# Changing a minibinder against magnesium-dependent phosphatase 1

The target is magnesium-dependent phosphatase 1 from Trebouxiophyceae, a group of green algae; the sequence may cover just one domain.

Target sequence: MRSRDAQESPASADQAAAVLKQAPRKPGLVVFDLDYTLWPYWCEMMSPKDDPYLFPEARGVMQALENENIPMAIASRTPTPKTAVAFLQKLGLTNKFVSTQLIPAHGGFDMSGAPKDKYHLPNIMKETGIPYSEMIFFDDESPNIQKVSRLGVCSILVATSTGVSVKELKRALDQFGTHK

Starting minibinder, 63 residues: DRAYRDARQYLIDHFGRMRRRIIAEGKQSGDPAFMQAQLAKEERIKAFRFRSLEEAREAAKRQ

Folding the sequences together gives this model.
Amino acid sequence: MRSRDAQESPASADQAAAVLKQAPRKPGLVVFDLDYTLWPYWCEMMSPKDDPYLFPEARGVMQALENENIPMAIASRTPTPKTAVAFLQKLGLTNKFVSTQLIPAHGGFDMSGAPKDKYHLPNIMKETGIPYSEMIFFDDESPNIQKVSRLGVCSILVATSTGVSVKELKRALDQFGTHK
Amino acid sequence: DRAYRDARQYLIDHFGRMRRRIIAEGKQSGDPAFMQAQLAKEERIKAFRFRSLEEAREAAKRQ
């Protein structure tokens, strides 16, 4: 058995559930970046054969959202979507997302890193029918936050040291509740 | 030509962030050999990505 479970915070699901219960309003959808948001690395620097792991509190946050029947989605610009898919599979997360947008910056000039506000988030809205005003978006990169927030998505810049955490979830829910 | 400039700027910013974070994590962990291995890997991936972009630009000129 891997030591992955020894790295995860056993209390984070209950802590996230408490934060969700106290939130003044709950989102219709939560969208996650991958690299340095759910896991503390760039999957492009890794192999699909490597053993992935999450930030310590990421699974707990996702479990609390799932328990509240709040759908989740992925928006990633990774140039190595095969590695990202392999990691989601090994982590048991493949079926947890209602939309998985792995749109890389890849060949040709019109593929200049596939901005999330023009590709990933519109695709997620089209696939789910959930409006931008009902979404929370977590990402570790300020340009992604700036661009996606212009759509009306409650966008939260996460710390790369912790990624998605109970603290970041509370911050997101407080922001979501005061500006909608 | 604007698409090429945007793609190139993205790669500059992306690998700049990557390098800075590798250095910061290397300083925090106190493992210089691991840090140097990660920097070498970043440099190889960067060279591949920039080469791929220039090849795409050249191919587009022939279209």

The site combines the target's helical Glu44 and Met45 with loops bearing aromatic residues (Tyr36, Trp42, Phe109) and acidic ones (Asp140, Glu141). The binder meets it with two helices. All structures and binding outcomes here are computed, and none has been tested by experiment.

Each step changes the parent sequence, meaning the best binder so far.

## Step 1: R2Q + R5L + R21Q + R57Y

What does replacing four arginines do?

Result: The set is predicted to boost binding and becomes the parent sequence. In binder helix 1, Gln21 keeps arginine's packing against target Tyr36 and Trp42, gives up a salt bridge to Asp140 and hydrogen-bonds to Thr160. The other three new residues make no lasting contact, and binder Arg17 now lies near the like-charged target Arg77. The hydrogen bond may help, but no change is isolated.

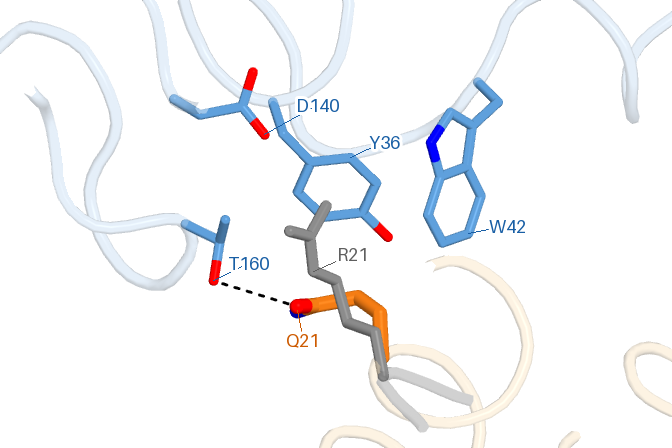
R21Q beside target Tyr36, Trp42, Asp140 and Thr160, with the old side chain gray, the new one orange and target residues blue. In every panel, a dashed line is a polar contact in that particular model; the discussion ignores those that don't recur across predictions.

## Step 2: E42K

How does a charge reversal in helix 2 fare?

Result: Predicted binding diminishes sharply, and the change is dropped. Binder Glu42 only grazes target Met45, yet the lysine variant has no reliable placement. So faint a contact does not explain the loss.

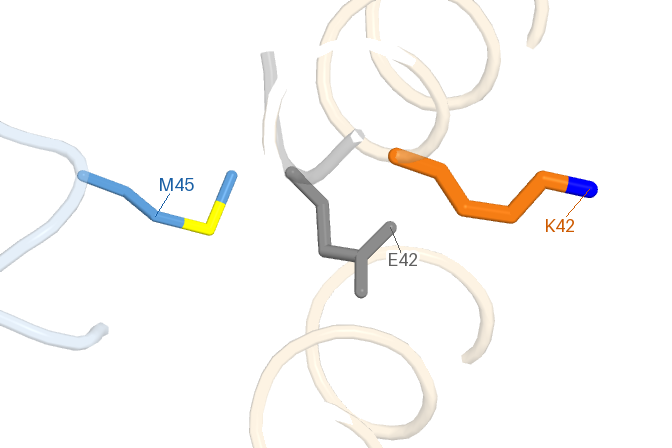
E42K overlaid on the parent pose, beside target Met45.

## Step 3: A3I + E25S + R49M

What follows from enlarging an alanine and removing two charges?

Result: These changes are predicted to diminish binding greatly and are discarded. No dependable pose emerges. Binder Ala3 has no steady contact, but Glu25 hydrogen-bonds to target Tyr36, and Arg49 pairs with target Glu44 while resting on Pro79. Serine probably falls short of the tyrosine, and methionine cannot form a salt bridge.

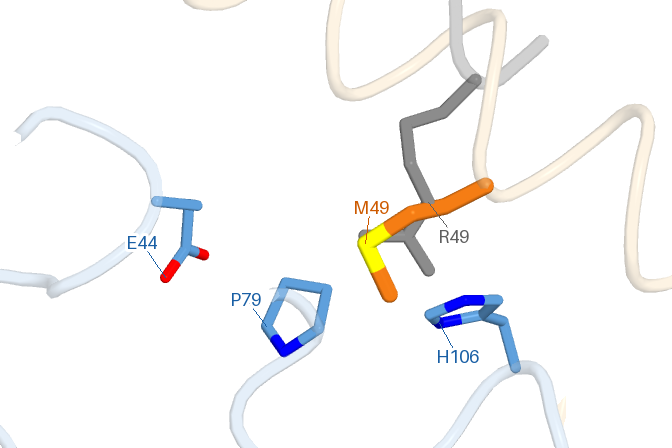
R49M with target Glu44, Pro79 and His106.

## Step 4: F34W

Does a larger ring in helix 2 matter?

Result: Predicted binding holds about steady, so the parent sequence stays. Binder Phe34 has no regular partner and tryptophan merely brushes target Arg2, suggesting a peripheral position.

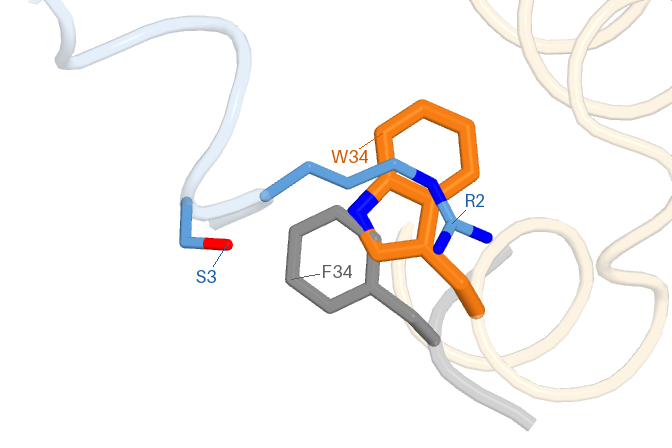
F34W near target Arg2 and Ser3.

## Step 5: I45V

What is the effect of one methylene less in helix 2?

Result: Valine is predicted to boost binding and is carried forward. Binder Ile45 lies against target Glu44 and Met45, whereas valine here keeps only Glu44. Binder His14 gains packing on Glu44, and binder Gln38 loses its packing on Met45. The smaller side chain may let the helices settle more comfortably around the glutamate.

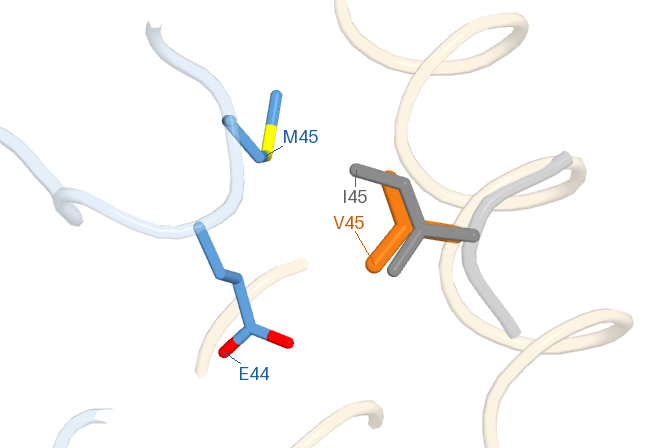
I45V beside target Glu44 and Met45.

## Step 6: H14Y + Q21A + E25V + S29Q

How does the binder respond to four changes along helix 1?

Result: Binding is predicted to diminish steeply, and the parent sequence stands. The variant's placement is uncertain. Binder His14, Gln21 and Glu25 hydrogen-bond to target Glu44, Thr160 and Tyr36 respectively, while Ser29 hardly touches the target. Alanine and valine side chains cannot supply such bonds, and tyrosine may overfill the histidine's space.

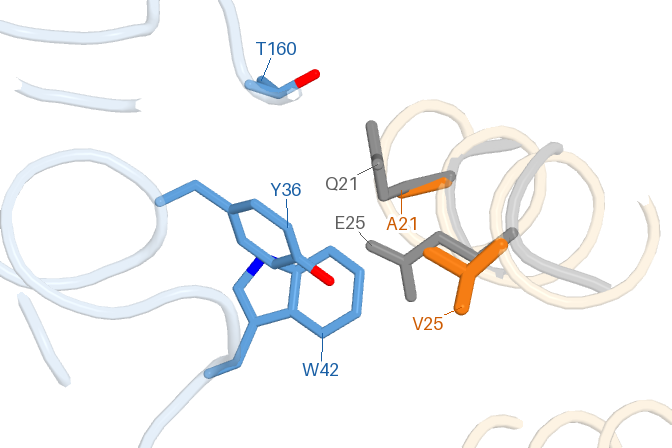
Q21A + E25V overlaid on the parent pose, with target Tyr36, Trp42 and Thr160.

## Step 7: Y10L + I22Y + Y57I

What happens when aromatic and aliphatic side chains are exchanged?

Result: The trio is rejected, being predicted to diminish binding heavily. No pose is trustworthy. In the parent sequence, Tyr10 covers target Ala105, Ile22 fits against target Trp42 and Met45, and Tyr57 meets target Phe109. Losing two flat rings or crowding position 22 could each be responsible.

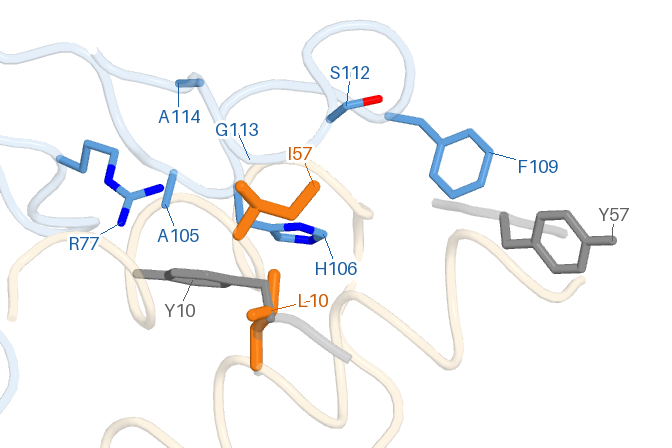
Y10L + Y57I overlaid on the parent pose, near target Arg77, Ala105, His106 and Phe109.

## Step 8: Y4H + S29A + L53F + Y57F

How do three different rings and an alanine perform?

Result: Together they are predicted to diminish binding severely and are not kept. Binder Tyr4, Leu53 and Tyr57 all gather around target Phe109, while Ser29 just skims target Arg2. Reshaping that cluster may spoil its fit, though the variant has no credible pose to show it.

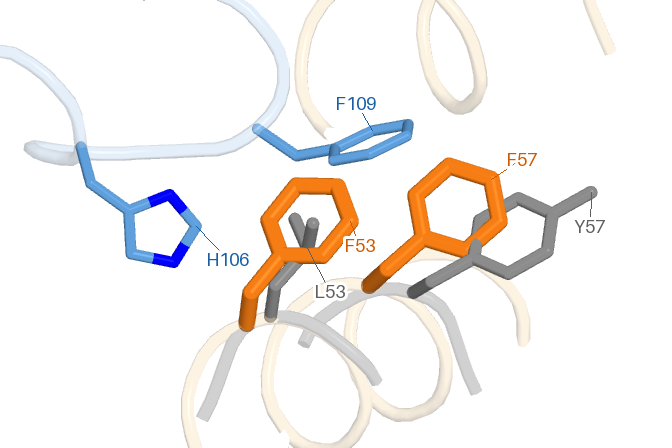
Y57F + L53F overlaid on the parent pose, beside target His106 and Phe109.

## Step 9: E42K + F48H + E54D

What does E42K do alongside two more helix 2 changes?

Result: A boost in binding is predicted, and this becomes the parent sequence. Binder Lys42 rests against target Met45, plausibly through its long hydrocarbon stem, where glutamate only grazed it. Binder Arg49 gains a hydrogen bond to the target's Ala105 backbone. Positions 48 and 54 make no steady contact before or after. Given step 2, lysine's value seems to depend on its surroundings, which now include binder Val45.

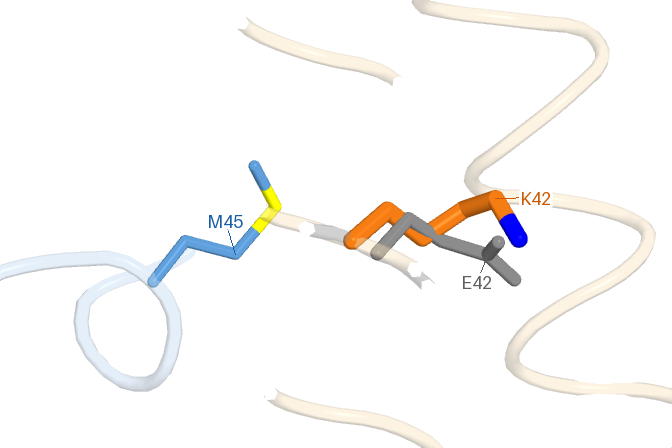
E42K beside target Met45.

## Step 10: H14Y + F15L + L53F

What comes of changing two helix 1 neighbours and one helix 2 leucine?

Result: Predicted binding is much diminished, so all three are dropped. The complex cannot be modelled with confidence. Binder His14 bonds to target Glu44, Phe15 lightly touches it, and Leu53 now sits against target Met111. H14Y and L53F each recur from losing sets, but neither is tested alone.

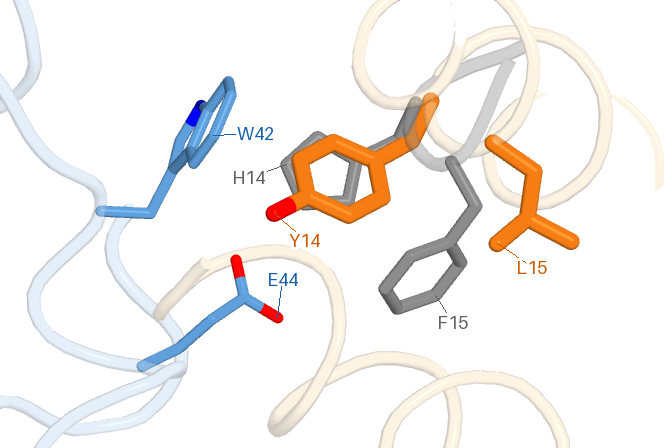
H14Y + F15L overlaid on the parent pose, with target Trp42 and Glu44.

## Step 11: A3K + L53M + Y57W

How do larger or longer side chains near the binder's ends fare?

Result: They are predicted to diminish binding substantially and are set aside. Binder Leu53 and Tyr57 nestle against target Met111, which Ala3 brushes. The replacements may crowd this loop, but the variant's pose is too uncertain to tell.

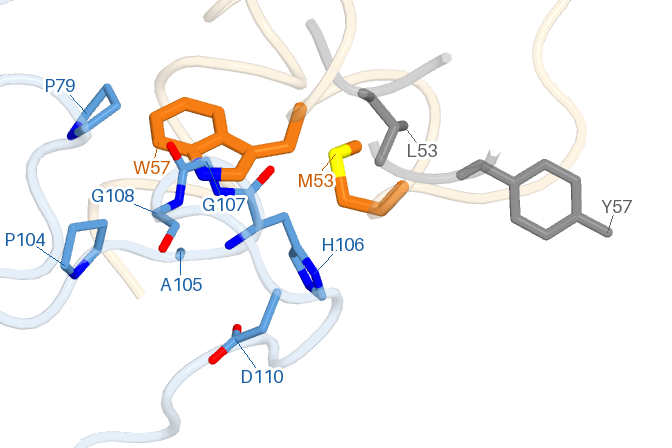
L53M + Y57W overlaid on the parent pose, near target Pro79, Ala105 and His106.

## Step 12: M18H + R49T + A56K

What do three polar replacements do?

Result: The parent sequence stays, as these are predicted to diminish binding drastically. The binder shifts. Its Met18 spans target Trp42, Glu44 and Met45; histidine keeps only Trp42 and adds a hydrogen bond to Glu141. Binder Thr49 loses arginine's salt bridge, Pro79 packing and backbone bond, and binder His14 also leaves target Glu44. New hydrogen bonds, including binder Lys56 to the target's His106 backbone and binder Tyr10 to target Arg77, apparently cannot compensate.

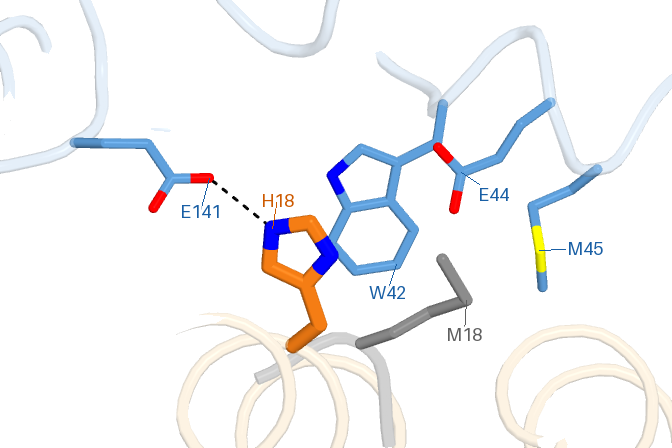
M18H with target Trp42, Glu44, Met45 and Glu141.

## Step 13: P32L + F34H + D54E

Do changes at the start and later part of helix 2 matter?

Result: Binding is predicted to diminish a great deal, and the set is discarded. No reliable pose forms, although binder Pro32 and Asp54 have no steady partners and Phe34 only skims target Met1. The contacts leave this unexplained; proline might help start the helix.

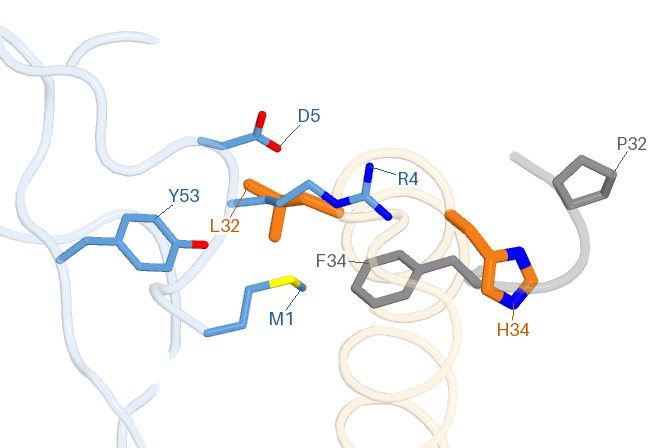
F34H + P32L near target Met1, Arg4, Asp5 and Tyr53.

## Step 14: A7P + M18L + Q21N + Y57H

What happens with a proline in helix 1 and three smaller side chains?

Result: This variant is predicted to diminish binding strongly and goes no further. Its placement is unresolved. Binder Ala7 lies against target His106, and proline there could distort the helix. Binder Leu18, Asn21 and His57 may also miss their predecessors' target partners, including Met45, Thr160 and Met111 respectively.

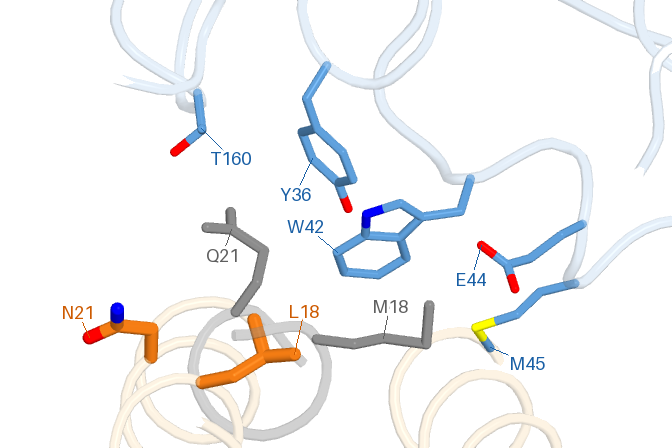
M18L + Q21N overlaid on the parent pose, with target Tyr36, Trp42, Glu44, Met45 and Thr160.

## Step 15: A3D

What does an acid near the start of helix 1 do?

Result: Predicted binding is essentially unchanged, and the parent sequence is retained. Alanine and aspartate alike just touch target Met111. Binder Phe34 gains contact with target Arg2, without evident benefit.

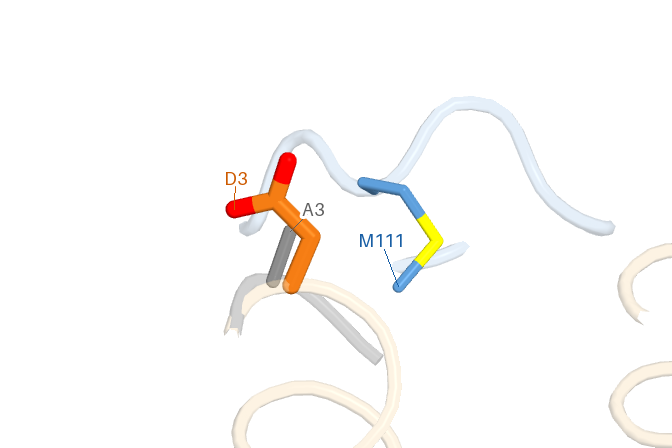
A3D near target Met111.

## Step 16: Q21R + I22E + E25M + R49M

How does redistributing the binder's charges turn out?

Result: The four are predicted to diminish binding sharply and are rejected. No convincing pose remains. The binder's methionines cannot reproduce Glu25's hydrogen bond to target Tyr36 or Arg49's salt bridge to target Glu44. Binder Glu22 would also put charge against the hydrophobic target Trp42 and Met45. Arg21 docks in the starting design, so it seems a less likely cause.

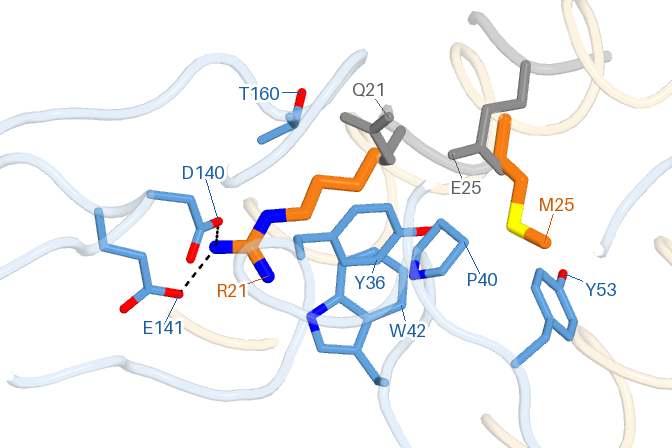
Q21R + E25M near target Tyr36, Trp42, Asp140, Glu141 and Thr160.

## Step 17: Y10V + K42E + L53M

What follows from restoring Glu42 with two other changes?

Result: Binding is predicted to diminish considerably, so the parent sequence remains. Binder Tyr10 covers target Ala105 and His106, but valine only grazes Arg77 and His106. Binder Glu42 and Met53 likewise barely reach target Met45 and Met111. Looser packing at all three places probably contributes.

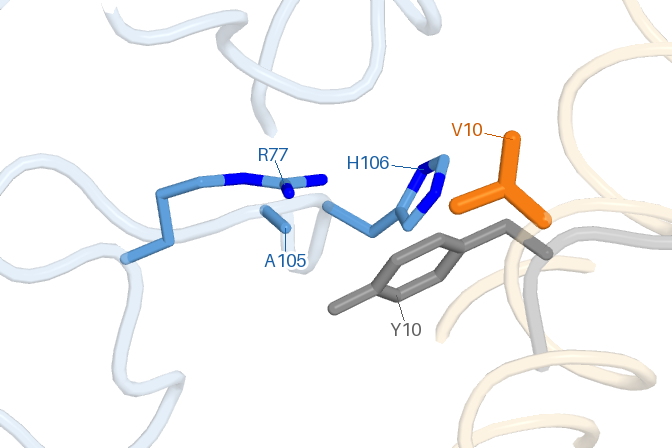
Y10V with target Arg77, Ala105 and His106.

## Step 18: F15E + I22V + E25G + Q38M

How do three helix 1 changes combine with a methionine in helix 2?

Result: They are predicted to diminish binding greatly and are dropped. The pose cannot be trusted. Binder Val22 offers less surface to target Trp42 and Met45, while Gly25 removes the bond to target Tyr36 and may loosen the helix. Binder Phe15 and Gln38 touch the target only lightly, though Phe15 could support the fold.

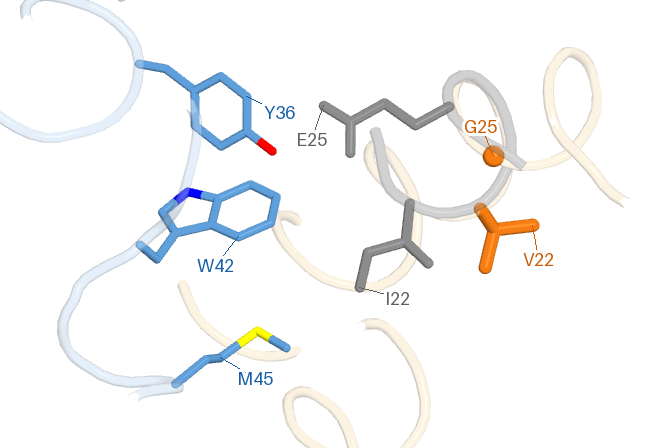
I22V + E25G overlaid on the parent pose, with target Tyr36, Trp42 and Met45.

## What this target wants from a binder

The best design comes from step 9 and carries R2Q + R5L + R21Q + E42K + I45V + F48H + E54D + R57Y. It has a confidently modelled interface and is predicted to bind far better than the start.

Final sequence: DQAYLDARQYLIDHFGRMRRQIIAEGKQSGDPAFMQAQLAKKERVKAHRFRSLDEAYEAAKRQ

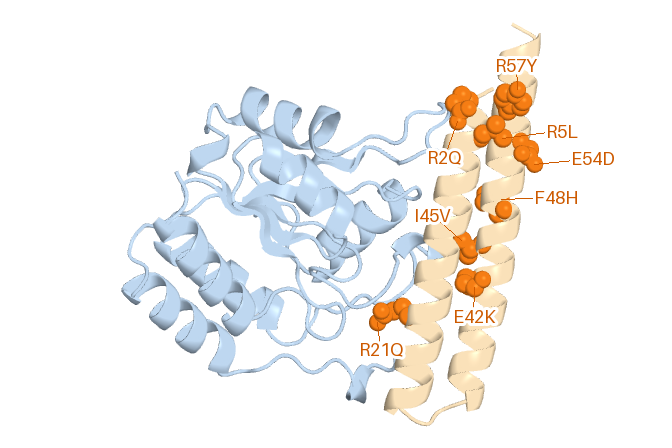
The final complex, with the target pale blue, the binder pale orange and side chains that differ from the start as orange spheres.

The predictions favor hydrophobic packing around target Trp42 and Met45, supplied by binder Met18 and Ile22, with Lys41 and Lys42 flanking the methionine. At binder position 45, the smaller valine is preferred to isoleucine, the only gain traced to a single change.

They also favor well-placed polar partners: binder His14 and Arg49 for target Glu44, Arg17 for target Glu141, Gln21 for target Thr160 and Glu25 for target Tyr36. On the neighbouring loop, the binder's small Ala7 and aromatic Tyr10 meet target His106, while its Leu53 and Tyr57 cover target Met111.

The predictions argue against stripping these polar groups, making positions 18 or 22 polar, shrinking Tyr10, enlarging Leu53, or placing proline or glycine within helix 1. Those warnings come from combined changes, so they do not establish any one residue as the cause.